# Mutating a nanobody against a bacterial FecR protein domain-containing protein

Target, a FecR protein domain-containing protein: MIGLTTTTTASAIDLRNEDSRGYTVQVTSTAMVKDVELNSMSMSIVVCVGQCSFYVPGVGKVSAEGSDVVRIKNGRIIRVPVPQVALP

Starting nanobody, numbered sequentially along its chain: QVQLQESGGGLVQPGGSLRLSCAASGSIFGILAMGWYRQDPGKGRELVALIRSSGRTYYAGSVKGRFTISRDNAKNTVYLEMSSLKPEDTAVYYCNALKATNPFDNEHFWGQGTQVTVSS

Predicted complex (target, then binder):
Amino acid sequence: MIGLTTTTTASAIDLRNEDSRGYTVQVTSTAMVKDVELNSMSMSIVVCVGQCSFYVPGVGKVSAEGSDVVRIKNGRIIRVPVPQVALP
Amino acid sequence: QVQLQESGGGLVQPGGSLRLSCAASGSIFGILAMGWYRQDPGKGRELVALIRSSGRTYYAGSVKGRFTISRDNAKNTVYLEMSSLKPEDTAVYYCNALKATNPFDNEHFWGQGTQVTVSS
Repeated sequence: MIGLTTTTTASAIDLRNEDSRGYTVQVTSTAMVKDVELNSMSMSIVVCVGQCSFYVPGVGKVSAEGSDVVRIKNGRIIRVPVPQVALP
Repeated sequence: QVQLQESGGGLVQPGGSLRLSCAASGSIFGILAMGWYRQDPGKGRELVALIRSSGRTYYAGSVKGRFTISRDNAKNTVYLEMSSLKPEDTAVYYCNALKATNPFDNEHFWGQGTQVTVSS
């Protein structure tokens, strides 16, 4: 018998639009499905339990978790693993 | 729910400096990030700088190296130190807070804006 007490960690993923047009980003995970309206030159933060998929029709799809940054630039969507170095 | 009080805008000569402040009050639990957007006449609003509650920062390329965002946690206040100001920095600057409203959603809250004008 394994008694496992786990704390599911919600990740707050940066979702950044560096293009001068807006996008609707379809975000899915095991816990949610939603659309995020991401205006030109703007950023949002998406709270994910575990991994989320970020899909923009006609642009592409990426998965992200943890402290990842999801960036849209030049009509491309990419995941940028950007670990932040802890400072005092 | 979240009130954002901006200050520090004004008229400044090219090459000058300003410090903007934005104090958050009200229902501030769950704020994930605070920062600044700006809007030129005839253009859309654009993200200038943002600081996460973790301390991670982001700067638009046009201001990187000239602007610095910082946070005073005791006062729930963020600052934008603007230096080497150029006429193209002229805009209305809006404070923004991004707050979690439930486990999976967040909401932007906005200040009313403060004018920064860089002109000789």

All structures and effects on binding described here are predicted by computation, not measured.

## F104L and D105G

With F104L and D105G in CDR3, predicted affinity is lower than for the starting design, our current lead. The nanobody's F104 packs against target A31, M32 and V49, while its D105 forms a salt bridge with target K34. Leucine offers less surface and glycine has no charge, so either could matter. The mutant cannot be placed reliably on the target.

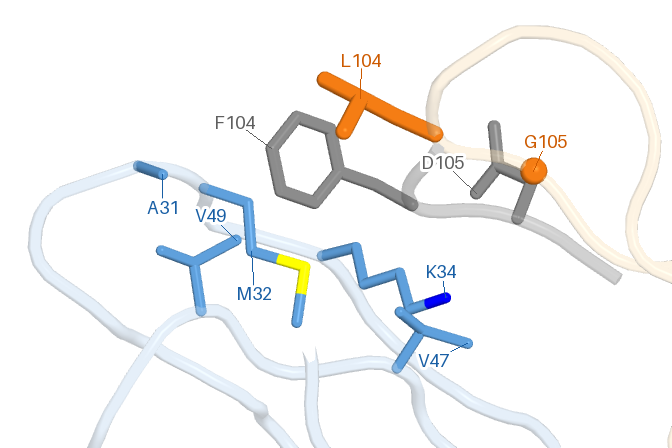
F104L and D105G are overlaid on the earlier pose near target A31, M32, K34 and V49, with old side chains gray, new ones orange and target residues blue. In every panel, a dashed line is a polar contact in that particular model; only those that persist from model to model count as bonds in the text.

## L32I and R52L

Combining L32I in CDR1 with R52L in CDR2 is expected to reduce affinity sharply. Both original residues touch target I45, and R52 also pairs with target D14. Leucine can supply hydrophobic contact but cannot balance a negative charge, a plausible reason why no dependable pose emerges. L32I may contribute too.

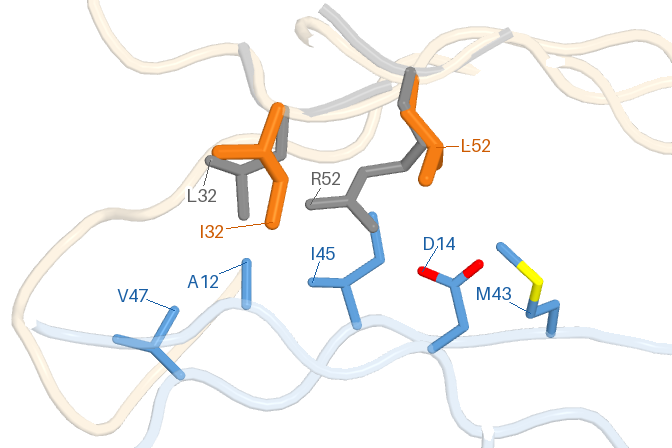
R52L and L32I are laid onto the earlier pose beside target D14 and I45.

## L32G, R52Y and L98M

The triple mutant L32G, R52Y and L98M is a far poorer predicted binder. All three original residues rest on target I45, with L98 in CDR3 also reaching target S44. Glycine removes a side chain from this cluster, and tyrosine gives up the salt bridge to target D14. The mutant's placement is too uncertain to separate these effects.

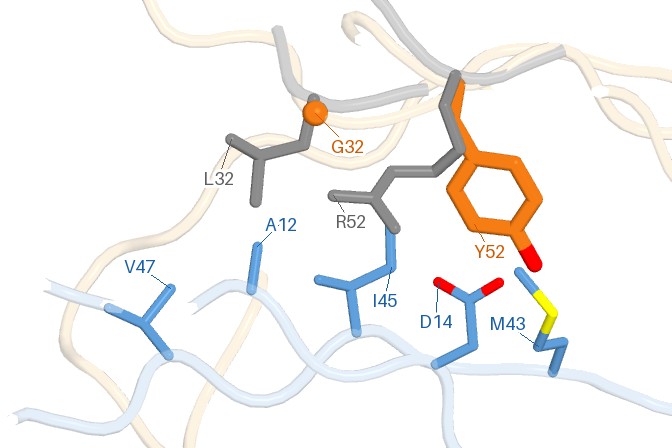
R52Y and L32G appear on the earlier pose near target D14, M43 and I45.

## G55N and Y58V

G55N with Y58V, both in CDR2, is predicted to be highly damaging. G55 makes no consistent contact, whereas Y58 lies against target R16. An aromatic face suits arginine's flat, charged end, and valine is probably too short to substitute. Losing glycine could also strain the loop, but there is no trustworthy pose to check.

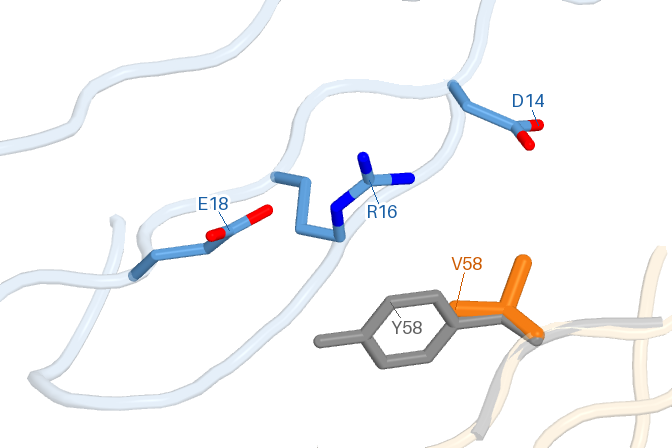
Y58V is superimposed on the earlier pose with target D14, R16 and E18.

## S54E and Y58W

Predicted binding is improved by S54E and Y58W. Position 54 in CDR2 stays clear of the target with either residue. W58 keeps tyrosine's contact with target R16 and extends to target E18, although the nanobody's F104 loses target V49. The broader ring is the likelier source of the gain, though it is not tested alone. Both mutations enter the current lead.

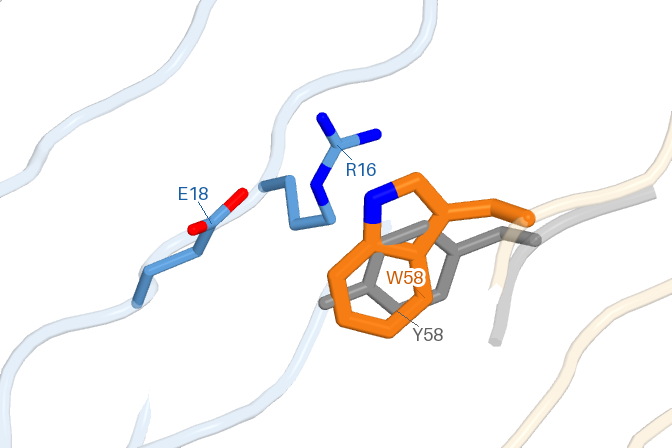
Y58W is shown with target R16 and E18.

## R52Y and L98I

Predicted affinity is much lower with R52Y and L98I, and the docking becomes unreliable. In the current lead, R52 hydrogen-bonds to the backbone of target A12, pairs with D14 and packs on I45. Tyrosine is unlikely to do all three jobs. Isoleucine, which branches nearer the backbone, may also fit target S44 and I45 less well than L98.

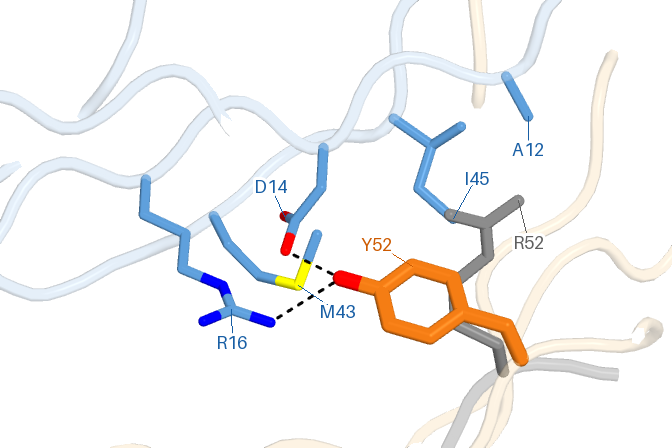
R52Y is shown among target A12, D14 and I45.

## R56K and F104L

R56K together with F104L gives a poorer predicted binder. L104 preserves the contact with target M32 and the backbone hydrogen bond to target K34. The clearer loss is in CDR2, where R56 forms a salt bridge with target D14 and bonds to the backbone of target S67, while K56 only grazes them. Charge alone seems insufficient: arginine's longer, forked end can bridge partners that lysine struggles to span.

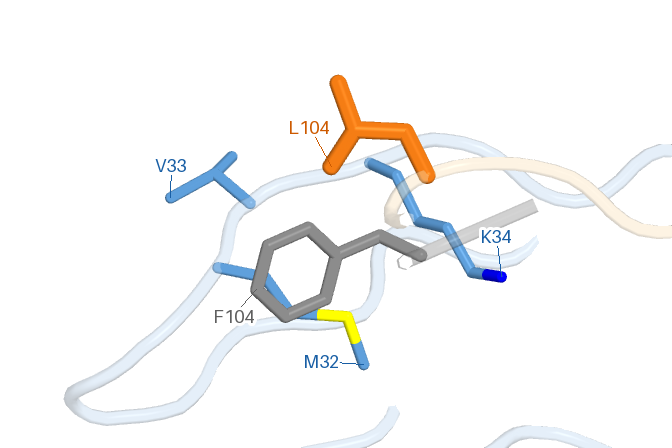
F104L is drawn by target M32 and K34, with the old binder laid onto the new pose.

## R52L and W58D

The pair R52L and W58D is expected to reduce affinity greatly. Leucine cannot make R52's polar bonds to target A12 and D14. Aspartate might attract target R16, but it sacrifices W58's broad face and brings negative charge near target E18. These remain inferences, since the mutant finds no convincing pose.

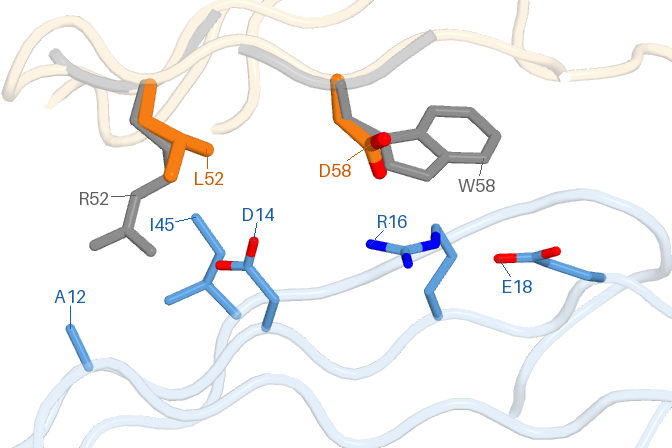
R52L and W58D are overlaid on the earlier pose near target D14, R16 and E18.

## R52H and F104I

With R52H and F104I, predicted binding is severely reduced and the complex is poorly defined. Histidine is shorter than arginine and mostly neutral, so it is probably a weak partner for target D14. Isoleucine also changes the shape presented to target M32, though the nanobody's backbone could in principle still bond to target K34.

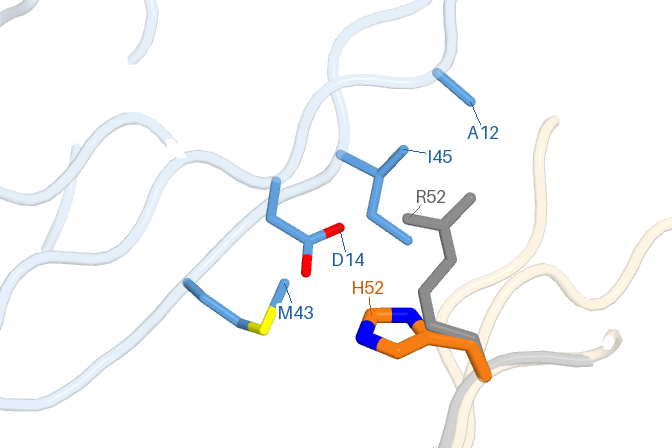
R52H is placed on the earlier pose beside target A12, D14 and I45.

## R52S, R56I and L98M

R52S, R56I and L98M are predicted to be damaging as a set. Both arginines that pair with target D14 are gone, and the nanobody docks differently. S52 merely brushes target V47, and I56 brushes target M32 and K34. M98 leaves target S44 and I45 for A10, S11, A12 and V47. This new packing apparently cannot repay the lost polar bonds.

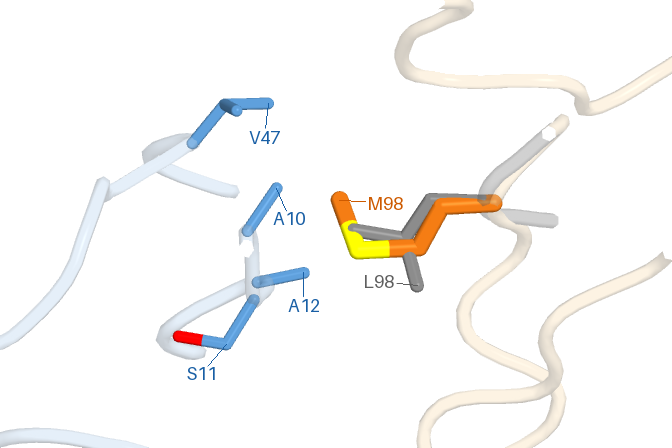
L98M is shown against target A10, S11, A12 and V47, with the old binder laid onto the new pose.

## R52Y and R56N

Introducing R52Y and R56N makes a much poorer predicted binder, with no credible pose. Both replacements can form hydrogen bonds, but neither carries the positive charge that the arginines offer target D14. Asparagine may also fall short of the backbone of target S67.

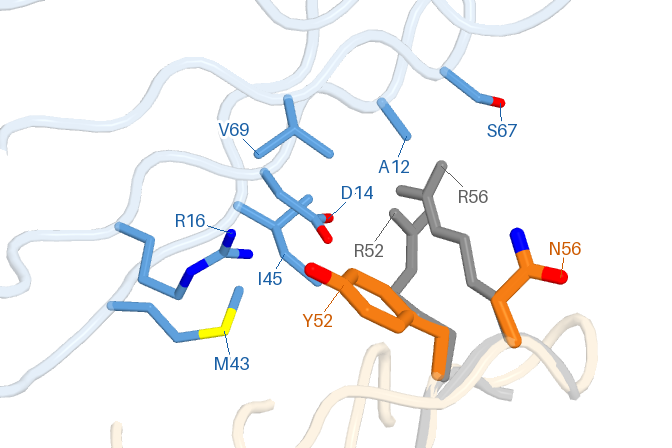
R52Y and R56N are superimposed on the earlier pose near target A12, D14 and S67.

## I28T, G55Y and F104P

Predicted affinity is higher with I28T, G55Y and F104P. Positions 28 in CDR1 and 55 in CDR2 have no lasting target contact before or after. P104 gives up the backbone hydrogen bond to target K34, but packs on target A31 and V49 as well as M32. Proline's compact ring may suit this hydrophobic patch while stiffening CDR3.

The pose shifts. The nanobody's L32 moves from target I45 to A12, its L50 gains target I45, and its R56 approaches the like-charged target R16. Framework residues Y37 and E46 let go of target S42 and M41. All three mutations join the current lead, their separate contributions unknown.

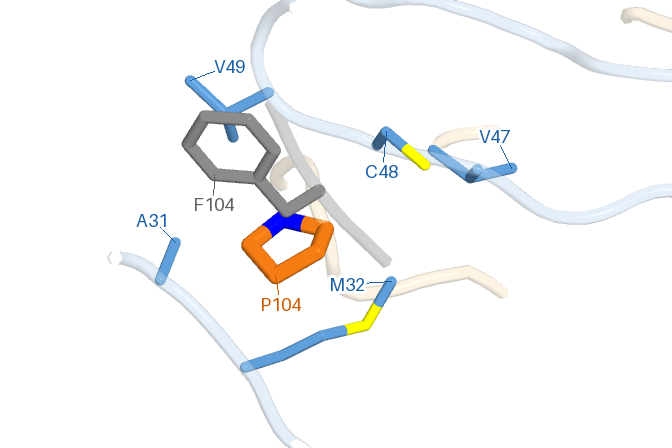
F104P is drawn with target A31, M32 and V49, the old binder laid onto the new pose.

## Y55G and N106S

Y55G and N106S are expected to enhance affinity substantially. The contacts do little to explain this: the restored G55 stays off the target, S106 in CDR3 packs on target V47 as asparagine does, and the nanobody's L32 loses target A12. Glycine may relax CDR2, or serine may fit more comfortably. The mutant becomes the current lead, so tyrosine at 55 is dispensable.

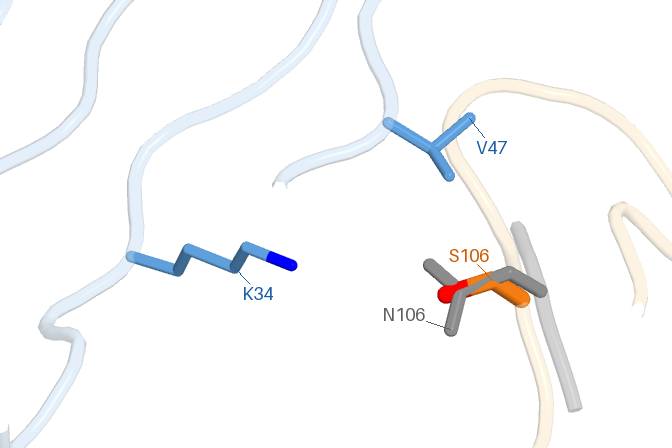
N106S is shown near target K34 and V47.

## W58S and L98I

Predicted binding is greatly reduced by W58S and L98I. In the current lead, W58 covers target R16, S42 and M43, whereas S58 offers only a hydrogen bond to target D14. L98's packing on target I45 dwindles to I98's glancing contact with I45 and V47.

The nanobody shifts, pulling its P103 off target A10 and V47. New contacts, including a backbone bond from its Y59 to target R16, seem unable to make up for the lost packing.

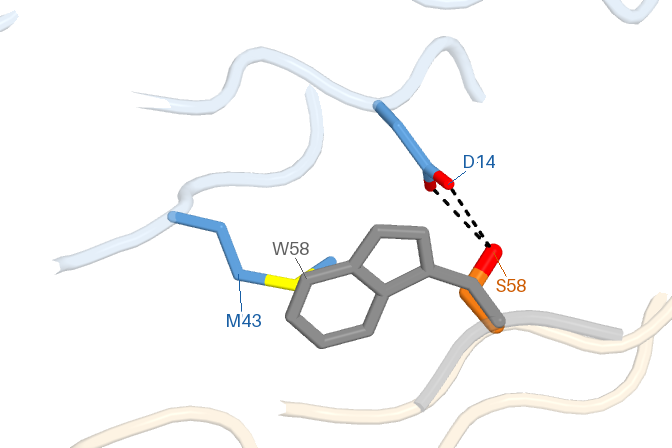
W58S appears with target D14 and M43, the old binder laid onto the new pose.

## R56H and P104F

For R56H with P104F, predicted affinity is far lower. H56 loses arginine's bonds to target D14 and S67. F104 regains the backbone bond to target K34 and touches target A31 and M32, but not V49.

The pose shifts, with the nanobody's L32, Y37 and E46 recovering their starting contacts and its L50 leaving target I45. This largely reverses the movement that accompanied F104P, suggesting that position 104 helps set the pose. The predicted loss could come from either mutation.

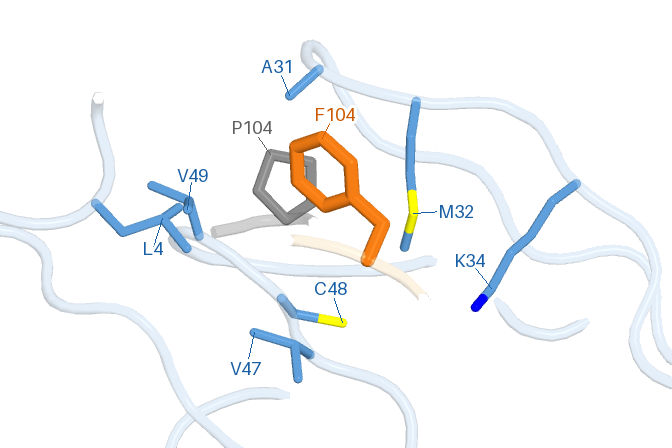
P104F is shown beside target A31, M32, K34 and V49.

## T57V and S106E

T57V and S106E are predicted to be tolerated, with affinity about unchanged. Position 57 in CDR2 skims target R16 either way. E106 forms a salt bridge with target K34, packs on target V46 and V47, and bonds to the V47 backbone. The nanobody's D105 also pairs with target K34, and its A100 reaches target V47.

However, its P103 loses target A10 and V47, and its P104 loses target M32. Gains and losses appear to cancel, and the current lead stays.

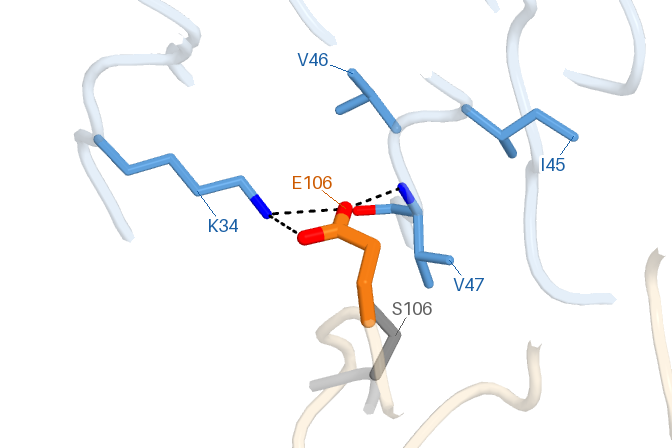
S106E is drawn with target K34, V46 and V47.

## R52P and P103V

R52P combined with P103V is predicted to be severely damaging, leaving no reliable pose. Proline at 52 cannot reproduce arginine's bonds to target A12 and D14, and may distort CDR2. Valine at 103 remains hydrophobic, but lacks the rigid ring that may help position CDR3 against target A10 and V47.

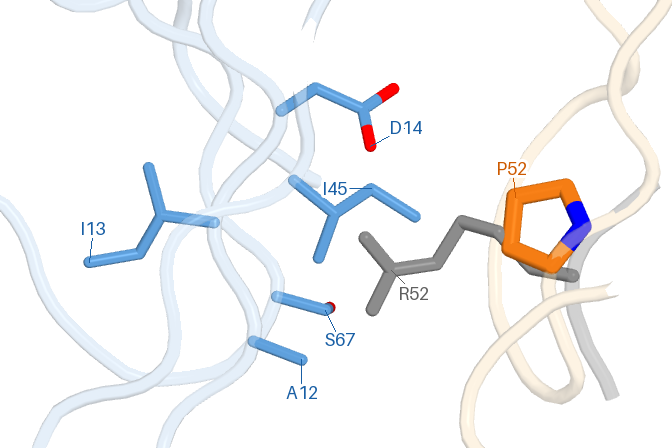
R52P is overlaid on the earlier pose near target A12, D14 and I45.

## R56T and S106I

The mutant carrying R56T and S106I is a far poorer predicted binder, and its placement is uncertain. Threonine removes the close approach of like charges with target R16, but probably forfeits R56's bonds to target D14 and S67. Isoleucine might crowd target V47, although the larger glutamate is accommodated at 106.

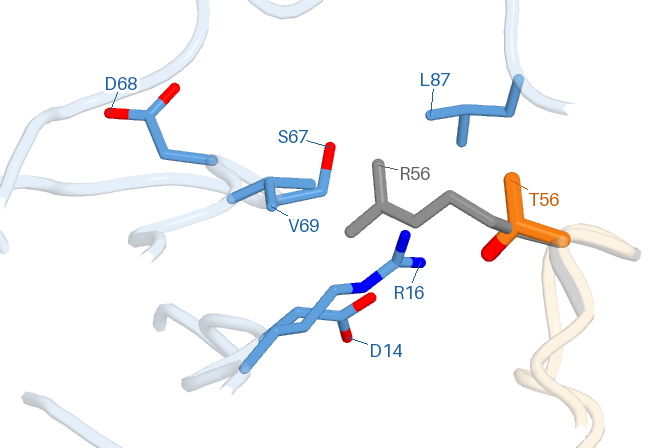
R56T is laid onto the earlier pose among target D14, R16 and S67.

## What the target wants from a binder

The best design overall carries I28T, S54E, Y58W, F104P and N106S. Its predicted binding is greatly improved over the start, and its interface is modelled with confidence.

Its sequence is: QVQLQESGGGLVQPGGSLRLSCAASGSTFGILAMGWYRQDPGKGRELVALIRSEGRTWYAGSVKGRFTISRDNAKNTVYLEMSSLKPEDTAVYYCNALKATNPPDSEHFWGQGTQVTVSS

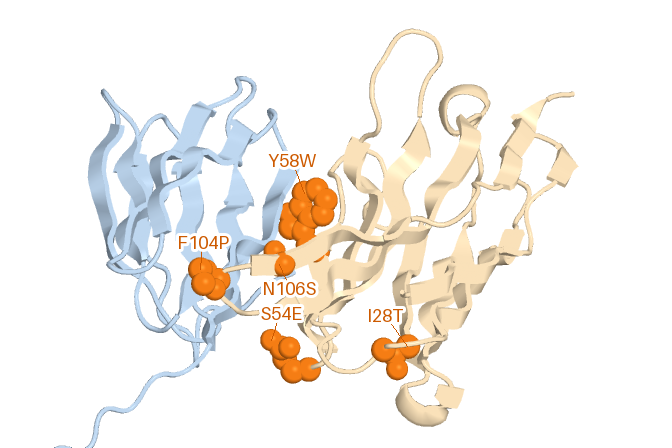
The final complex shows the target in pale blue, the binder in pale orange and side chains that differ from the start as orange spheres.

The predictions favor arginine at nanobody positions 52 and 56. Both pair with target D14, while R52 bonds to the backbone of target A12 and R56 to that of S67. Every mutant replacing either is a poorer predicted binder, even with lysine at 56. They also favor a large aromatic at 58, where tryptophan covers target R16, S42 and M43.

Around this core, the favored contacts are mostly hydrophobic. The nanobody's L47 meets target M43, and its L50 and L98 meet target I45. In CDR3, P103 rests on target A10 and V47, and P104 on target M32 and V49. Position 106, against target V47, accommodates serine or glutamate.

The predictions argue against replacing either arginine, putting a small residue at 58, or trading away CDR3 packing without compensation. Because every mutant changes several residues, these preferences reflect patterns across mutants and are not isolated effects.